Nanobody variants against holo-[acyl-carrier-protein] synthase

The target is holo-[acyl-carrier-protein] synthase from Nitrosomonas europaea: MIYGIGTDLVDPARIASSLERYGEQFARRVLADSEWPDYLEHIKPALFLAKRFAAKEAFSKATGTGLRAPVMFGNMAVQHDSQGKPYFEFQQELAEWIGQRGITRHHLSISDELTMVSAFVVLEK

The starting binder is a nanobody of 115 residues: QLQLVESGGGLVQAGGSMRLSCAASRNIIDLVLGWHRQAPGKQRELVAKITPRSIEYADSVKGRFTISRDNTKNTVYLQMNSLKVEDTAVYYCAARGPTEVANYWGQGTQVTVSS

Backbone model:
Amino acid sequence: MIYGIGTDLVDPARIASSLERYGEQFARRVLADSEWPDYLEHIKPALFLAKRFAAKEAFSKATGTGLRAPVMFGNMAVQHDSQGKPYFEFQQELAEWIGQRGITRHHLSISDELTMVSAFVVLEK
Amino acid sequence: QLQLVESGGGLVQAGGSMRLSCAASRNIIDLVLGWHRQAPGKQRELVAKITPRSIEYADSVKGRFTISRDNTKNTVYLQMNSLKVEDTAVYYCAARGPTEVANYWGQGTQVTVSS
Repeated sequence: MIYGIGTDLVDPARIASSLERYGEQFARRVLADSEWPDYLEHIKPALFLAKRFAAKEAFSKATGTGLRAPVMFGNMAVQHDSQGKPYFEFQQELAEWIGQRGITRHHLSISDELTMVSAFVVLEK
Repeated sequence: QLQLVESGGGLVQAGGSMRLSCAASRNIIDLVLGWHRQAPGKQRELVAKITPRSIEYADSVKGRFTISRDNTKNTVYLQMNSLKVEDTAVYYCAARGPTEVANYWGQGTQVTVSS
């Protein structure tokens, strides 16, 4: 059964502007600690952040709560399997919160074009 | 359904080393794998986690413990060096698919570090 769905659209140029204005502080607000090594090595940092921002916003919408503790950007990381398929890793507090709501599985899809990143999240119960 | 069997626990003196193993009943290549521990009277806590592309350690074990995996043997390992009395706990293997919320758990193996 579906618990919820969420989607988000992000213009990487808007992310680039935020990164220019706020520097590393902006990236730290978007990323979990485990995402930093890949971020620091990425050749297109604004696109990297846009994908994470969109994915995490879509997740927060799928829960129905928006970004409210423990549903915070730093409590979730976007990871990829051996085939490159994206998924979320959750910090313990958020994983427990999700489980308490009967959510058993999640699905994440990210797509991008020159001026647009989209993310789509499905939560199963 | 995923079955996990830990081995390698026992008694060791402080400063010593020990290696834990966890055999999985299926292919582990895309699993999120980890070791957790529970000391008497405390909550279970994450020790180390390994995904297809990343590794994470608890601050208390960083630099002393190493998680690794052998996909051909469907086995995850925890190498524990420079052991301290405070590392005494039951160690549990944990695993799940990337999209799953709940872990599957092994039965645990006791690690006792004596002074």

The site centers on target strands carrying Gln79 to Asp81, Tyr87 to Glu89, and Thr104 to His106. The nanobody's first two binding loops, CDR1 and CDR2, meet the region around target Asp81, its Lys49 and Arg96 form salt bridges with target Glu89, and its CDR3 runs along target Thr104 to His106. Numbering is sequential along each chain and follows no antibody scheme.

All structures and binding effects here are computed predictions, not measurements. Each trial mutates the best design so far, called the parent sequence, and is compared with it.

Trial 1. Binder Glu100 lies against target Arg105 and forms a salt bridge with it. What does Glu100Gln do?

Prediction: The variant scores below the parent sequence. Gln100 still touches Arg105, but its neutral amide cannot form the salt bridge, which probably explains the cost.

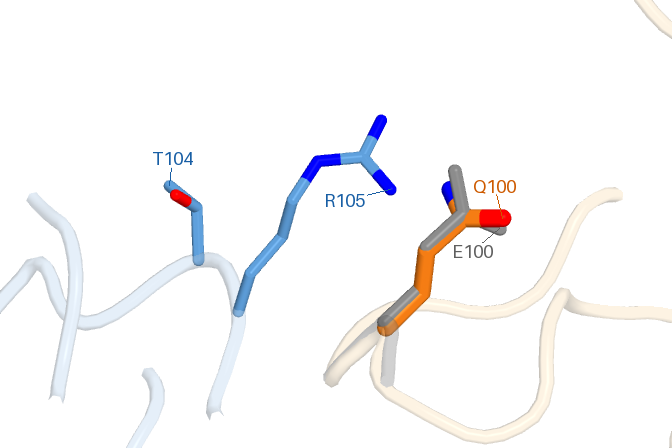
Glu100Gln near target Thr104 and Arg105, with the old side chain gray, the new one orange and target residues blue. Each close-up shows one of several predicted models, with close polar atoms joined by dashes; only those that persist from model to model count as bonds in the text.

Trial 2. Binder Ala102, in CDR3, has no steady contact with the target. How does Ala102Pro fare?

Prediction: The mutation is predicted to be strongly deleterious, and the binder can no longer be placed reliably. Proline restricts the backbone and removes its amide hydrogen, which may distort the neighboring stretch that binds the target.

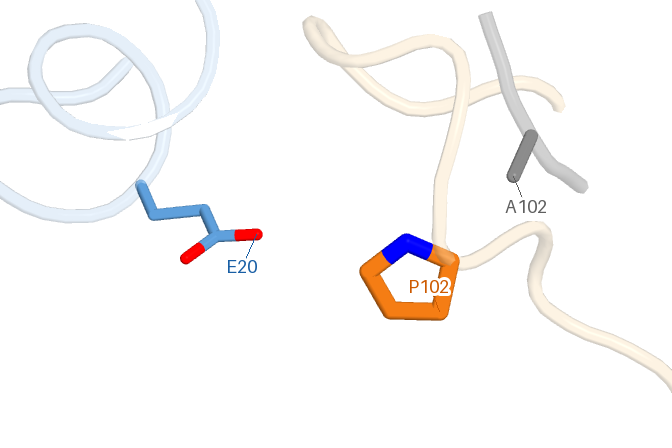
Ala102Pro, with the old binder laid onto the new pose and target Glu20 drawn.

Trial 3. Binder Val32, in CDR1, rests against target Glu89. What follows from Val32Arg?

Prediction: The change is predicted to be neutral and is not kept. Arg32 touches and hydrogen-bonds to target Tyr87 and forms a salt bridge with Glu89, while binder Lys49 loses its own. One positive partner seems to replace another.

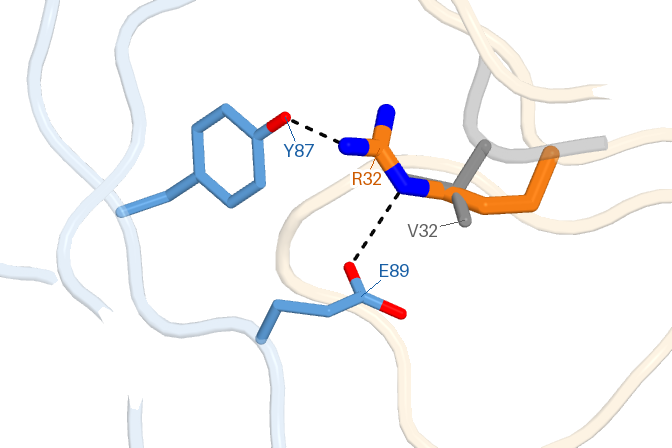
Val32Arg beside target Tyr87 and Glu89.

Trial 4. Binder Thr51 touches target Glu89, binder Ser54 hydrogen-bonds to target Gln79, and binder Glu100 pairs with target Arg105. What is the joint effect of Thr51Arg, Ser54Gly and Glu100Gln?

Prediction: The variant scores far above the parent sequence and replaces it, carrying all three mutations forward. Arg51 reaches along Gln79 and forms a salt bridge with Glu89, Gly54 has no steady contact, and Gln100 stays against Arg105. Since Glu100Gln alone is unfavorable, the gain probably comes from CDR2. The new salt bridge is a plausible source, but its effect is not separated from that of the flexible glycine.

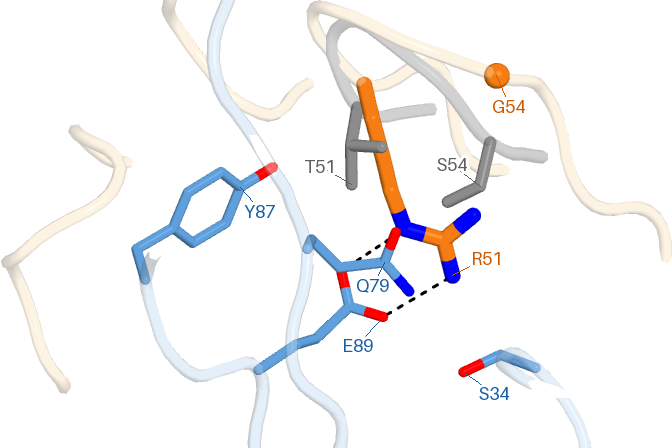
Thr51Arg and Ser54Gly with target Ser34, Gln79, Tyr87 and Glu89.

Trial 5. Binder Glu56 now sits near target Glu89, which is also negative. Does Glu56His change the outcome?

Prediction: It scores about level with the parent sequence, which stays. His56 removes the like-charge pairing and makes no steady contact. Binder Arg96 loses its salt bridge with Glu89, perhaps offsetting any relief.

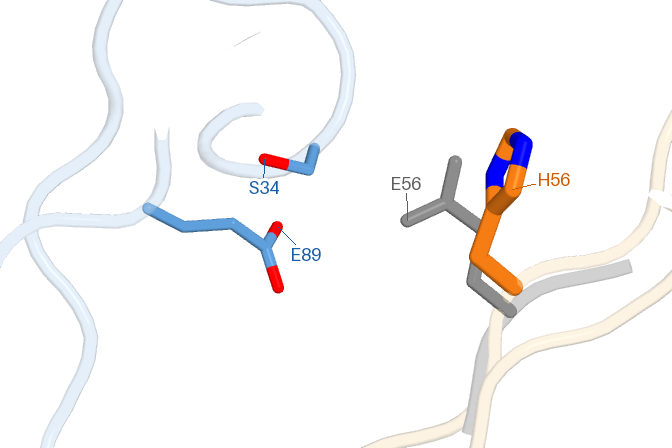
Glu56His with target Ser34 and Glu89.

Trial 6. In the current parent sequence, binder Val32 leans on target Tyr87. How does Val32Tyr compare?

Prediction: The predicted effect is strongly negative, and no trustworthy binding arrangement emerges. Arginine is tolerated here in the starting design, so size alone is an unlikely cause. A rigid ring may fail to fit where a flexible chain can.

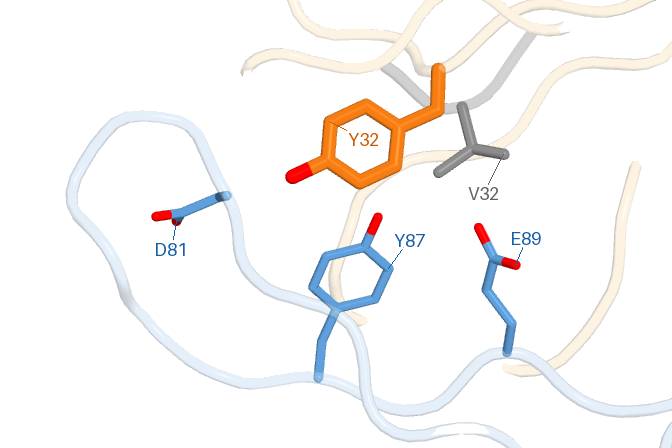
Val32Tyr with target Asp81, Tyr87 and Glu89.

Trial 7. Binder Pro52, in CDR2, contacts target Asp81. What happens with Pro52Val?

Prediction: The mutation is predicted to be harmless, with no gain, and Pro52 stays. Val52 touches target Asp81 and Ser82. Binder Arg53 trades its contacts with target His80 to Ser82 for a salt bridge with target Asp38, an exchange that may roughly balance.

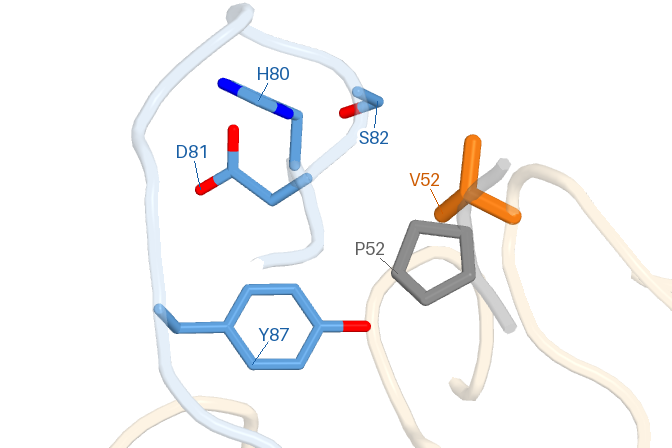
Pro52Val with target His80, Asp81, Ser82 and Tyr87.

Trial 8. Binder Pro98, in CDR3, sits against target Tyr87. What does Pro98Ala do?

Prediction: The predicted effect is neutral, so the parent sequence stands. Ala98 still touches Tyr87, suggesting that this contact does not need the proline ring.

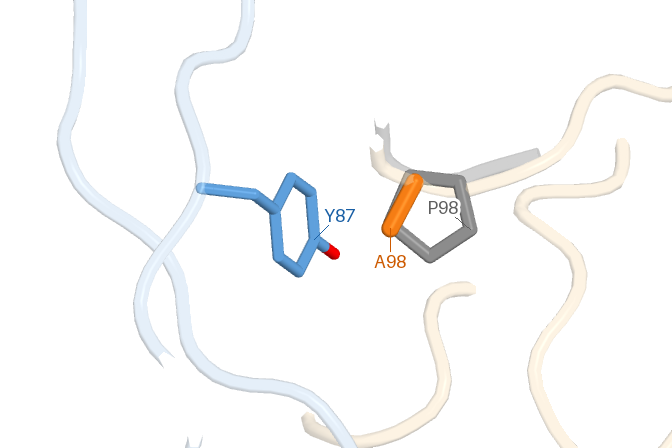
Pro98Ala beside target Tyr87.

Trial 9. Binder Lys49 lies against target Glu89 in a salt bridge. How does Lys49Gln fare?

Prediction: It scores far below the parent sequence. Gln49 offers Glu89 only a hydrogen bond, and binder Arg51 also loses its salt bridge there. A neutral donor appears to be a poor substitute for positive charge beside this carboxylate.

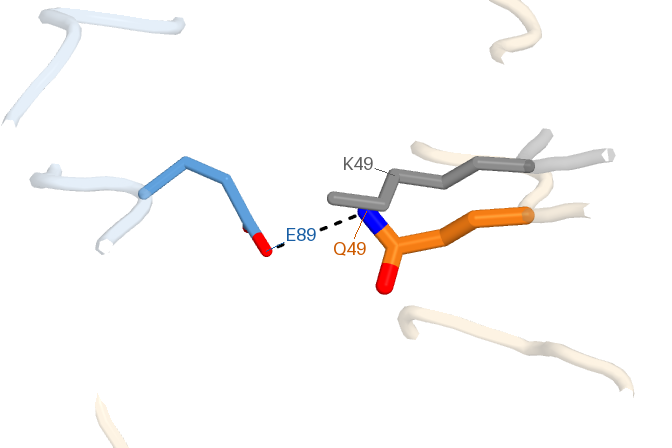
Lys49Gln beside target Glu89.

Trial 10. Binder Arg53 touches target His80 and hydrogen-bonds to the backbone of target Asp81 and Ser82. What is the effect of Arg53Tyr?

Prediction: The mutation is predicted to be harmful. Tyr53 rests on Asp81 and Ser82 and keeps the Ser82 backbone bond, but loses His80 and the Asp81 backbone bond. Binder Arg96 also loses its salt bridge with target Glu89. Arginine's flexible, positive side chain may suit the backbone oxygens here better than a phenol does.

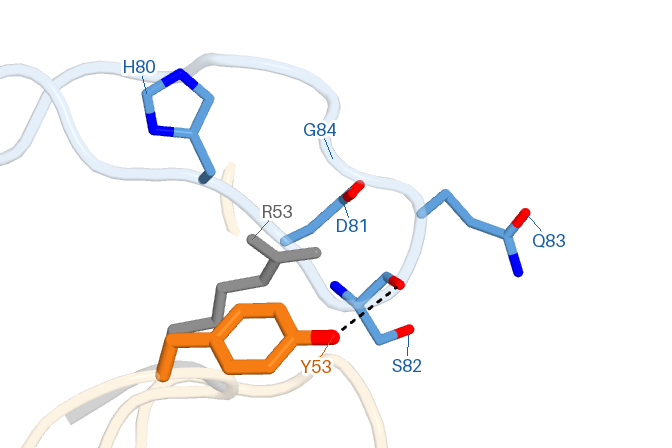
Arg53Tyr along target His80 to Gly84.

Trial 11. Binder Arg51 contacts target Gln79 and forms a salt bridge with target Glu89. What follows from Arg51His?

Prediction: The predicted effect is large and negative. His51 keeps Gln79 but loses Glu89, and binder Arg53 loses its bonds to the target backbone. Histidine, like the original threonine, lacks arginine's reach and dependable charge, which supports a role for Arg51 in the gain of trial 4.

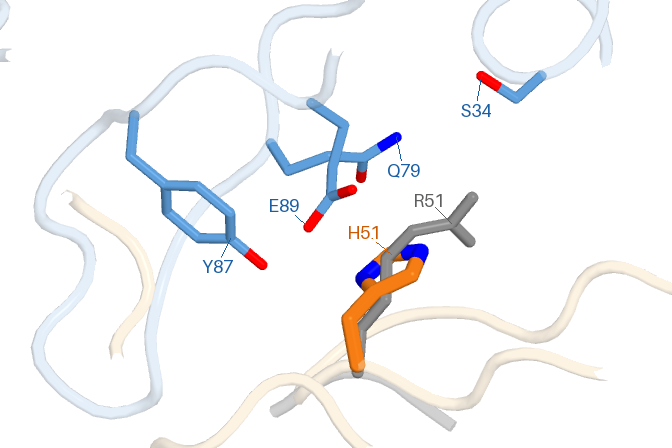
Arg51His with target Ser34, Gln79, Tyr87 and Glu89.

Trial 12. Binder Arg53 reaches target His80 and the backbone of Asp81 and Ser82. How does Arg53Ser compare?

Prediction: The variant scores below the parent sequence. Ser53 hydrogen-bonds to target Gln79 instead, and binder Asp30 loses its bonds to target Ser82. Serine is probably too short to hold this stretch of the target.

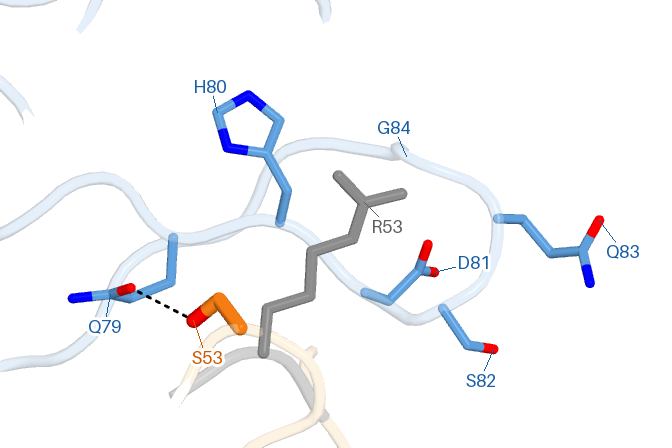
Arg53Ser along target Gln79 to Gly84.

Trial 13. Binder Pro98 contacts target Tyr87. What happens with Pro98Leu?

Prediction: The mutation is predicted to be slightly beneficial and joins the parent sequence. Leu98 keeps Tyr87 and also reaches target Asp81. The longer side chain may cover a little more surface than proline or alanine.

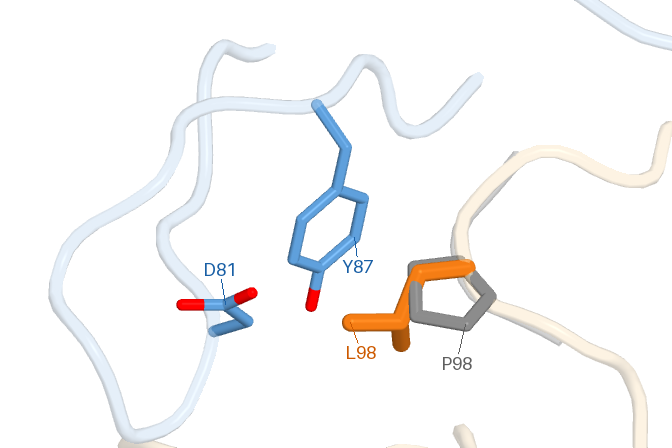
Pro98Leu with target Asp81 and Tyr87.

Trial 14. Binder Leu98 touches target Asp81 and Tyr87. What does Leu98Asn do?

Prediction: The change is predicted to be neutral, and Leu98 stays. Asn98 touches only Tyr87, so the Asp81 contact seems worth little, and this position appears to accept polar side chains too.

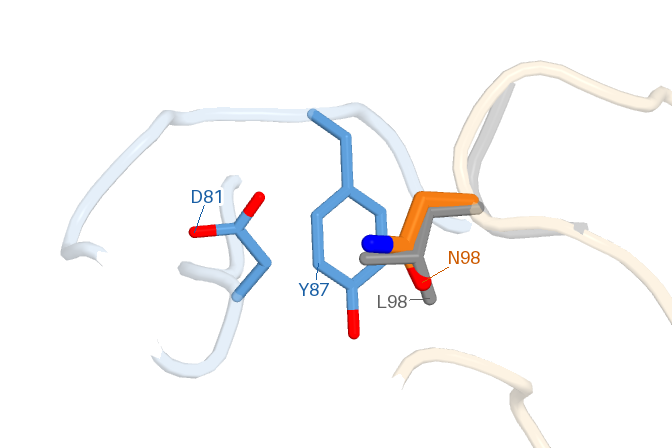
Leu98Asn with target Asp81 and Tyr87.

Trial 15. Binder Gly97, in CDR3, makes no lasting target contact. What is the effect of Gly97Glu?

Prediction: The variant scores about the same as the parent sequence and is not kept. Glu97 forms a salt bridge with target Arg105, to which binder Gln100 also gains a hydrogen bond. The added contacts do not explain the lack of gain.

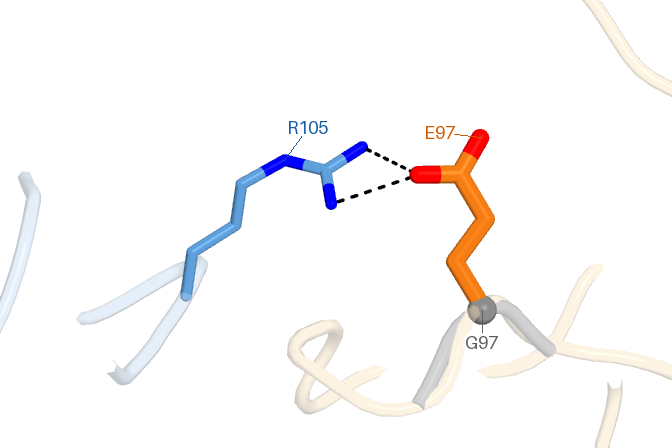
Gly97Glu beside target Arg105.

Trial 16. Binder Pro52 touches target Asp81, binder Arg53 meets target His80 and the Asp81 backbone, and binder Leu98 touches target Asp81 and Tyr87. How do Pro52Ala, Arg53His and Leu98Pro fare together?

Prediction: The combination is predicted to be deleterious. Ala52 touches Asp81 and Ser82, His53 keeps the arginine's contacts, and Pro98 keeps only Tyr87. Binder Asp30 loses its bond to the target Ser82 backbone. The decline fits the other replacements of Arg53 and the reversal of Pro98Leu, but cannot be assigned to one mutation.

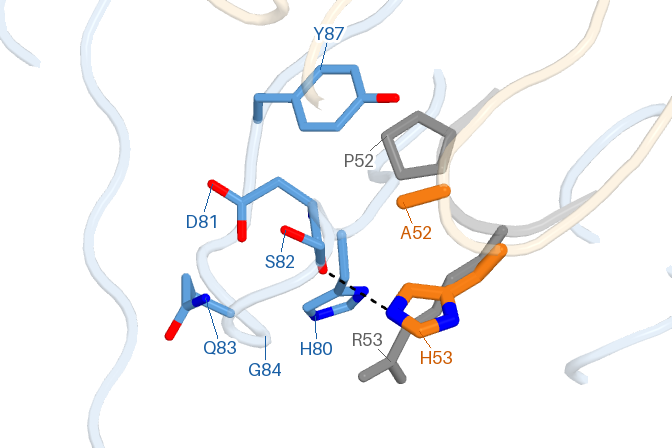
Arg53His and Pro52Ala with target His80 to Gly84 and Tyr87.

Trial 17. Binder Pro52 still rests on target Asp81. What does Pro52Val do now that the parent sequence carries Leu98?

Prediction: Here the predicted effect is negative. Val52 again touches target Asp81 and Ser82, and binder Arg53 again leaves the Asp81 backbone for a salt bridge with target Asp38. These contacts do not explain the difference from trial 7, though binder positions 52 and 98 both border Asp81 and may influence each other.

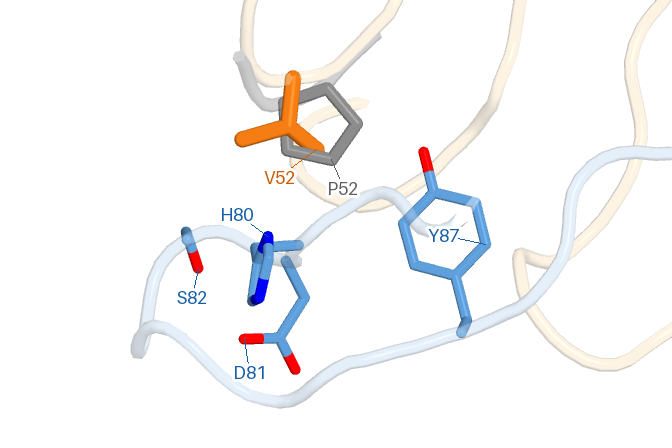
Pro52Val with target His80, Asp81, Ser82 and Tyr87.

Trial 18. Binder Val101 nestles among target Ala95, Ile98, Ile103 and Thr104, and its backbone hydrogen-bonds to that of Thr104. How does Val101Ile compare?

Prediction: The mutation is predicted to be slightly helpful and is kept. Ile101 preserves these contacts and also reaches target Phe90. Its extra carbon probably fills this largely hydrophobic pocket more fully.

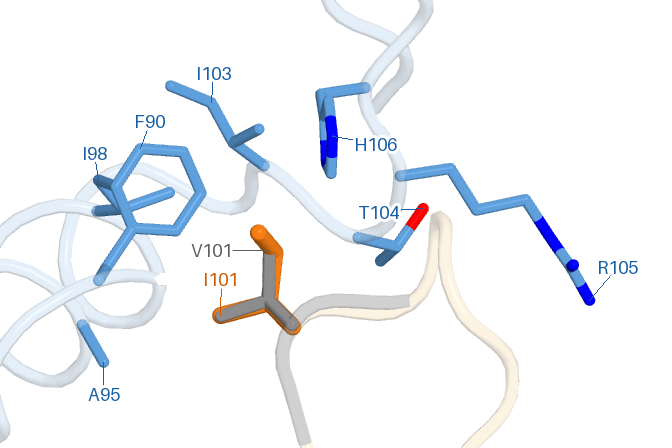
Val101Ile among target Phe90, Ala95, Ile98 and Ile103 to His106.

The best design overall carries Thr51Arg, Ser54Gly, Pro98Leu, Glu100Gln and Val101Ile. It scores far above the start, and its interface is predicted with confidence.

Its sequence is: QLQLVESGGGLVQAGGSMRLSCAASRNIIDLVLGWHRQAPGKQRELVAKIRPRGIEYADSVKGRFTISRDNTKNTVYLQMNSLKVEDTAVYYCAARGLTQIANYWGQGTQVTVSS

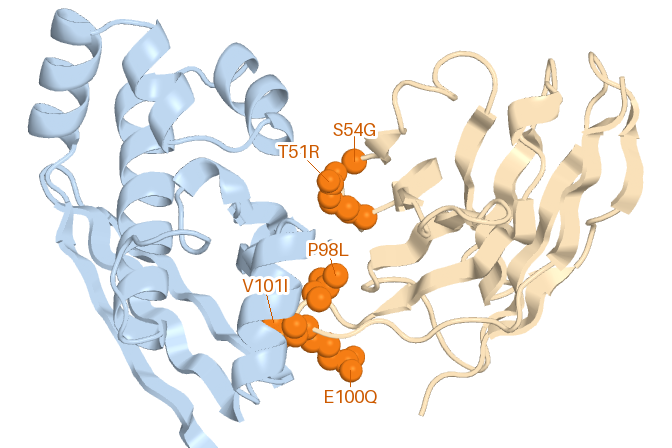
The whole final complex, with the target pale blue, the binder pale orange and side chains that differ from the start as orange spheres.

Above all, the predictions favor positive charge around target Glu89, supplied by long side chains at binder Lys49 and Arg51. Binder Arg96 joins them, while a further arginine at position 32 brings no gain. Along target His80 to Ser82, they favor arginine at binder position 53 beside Pro52, with binder Asp30 also hydrogen-bonding to Ser82.

In CDR3, the modeled interface pairs the backbone of binder positions 99 and 101 with target His106 and Thor104, and slightly prefers isoleucine to valine in the pocket by target Phe90. Binder position 98, over target Tyr87, is tolerant, with a small edge for leucine over proline. Facing target Arg105, glutamate at binder position 100 is favored when tested alone, even though the best design carries glutamine.

The predictions argue most strongly against giving up the charge at binder position 49 or 51, placing tyrosine at 32, or introducing proline at 102.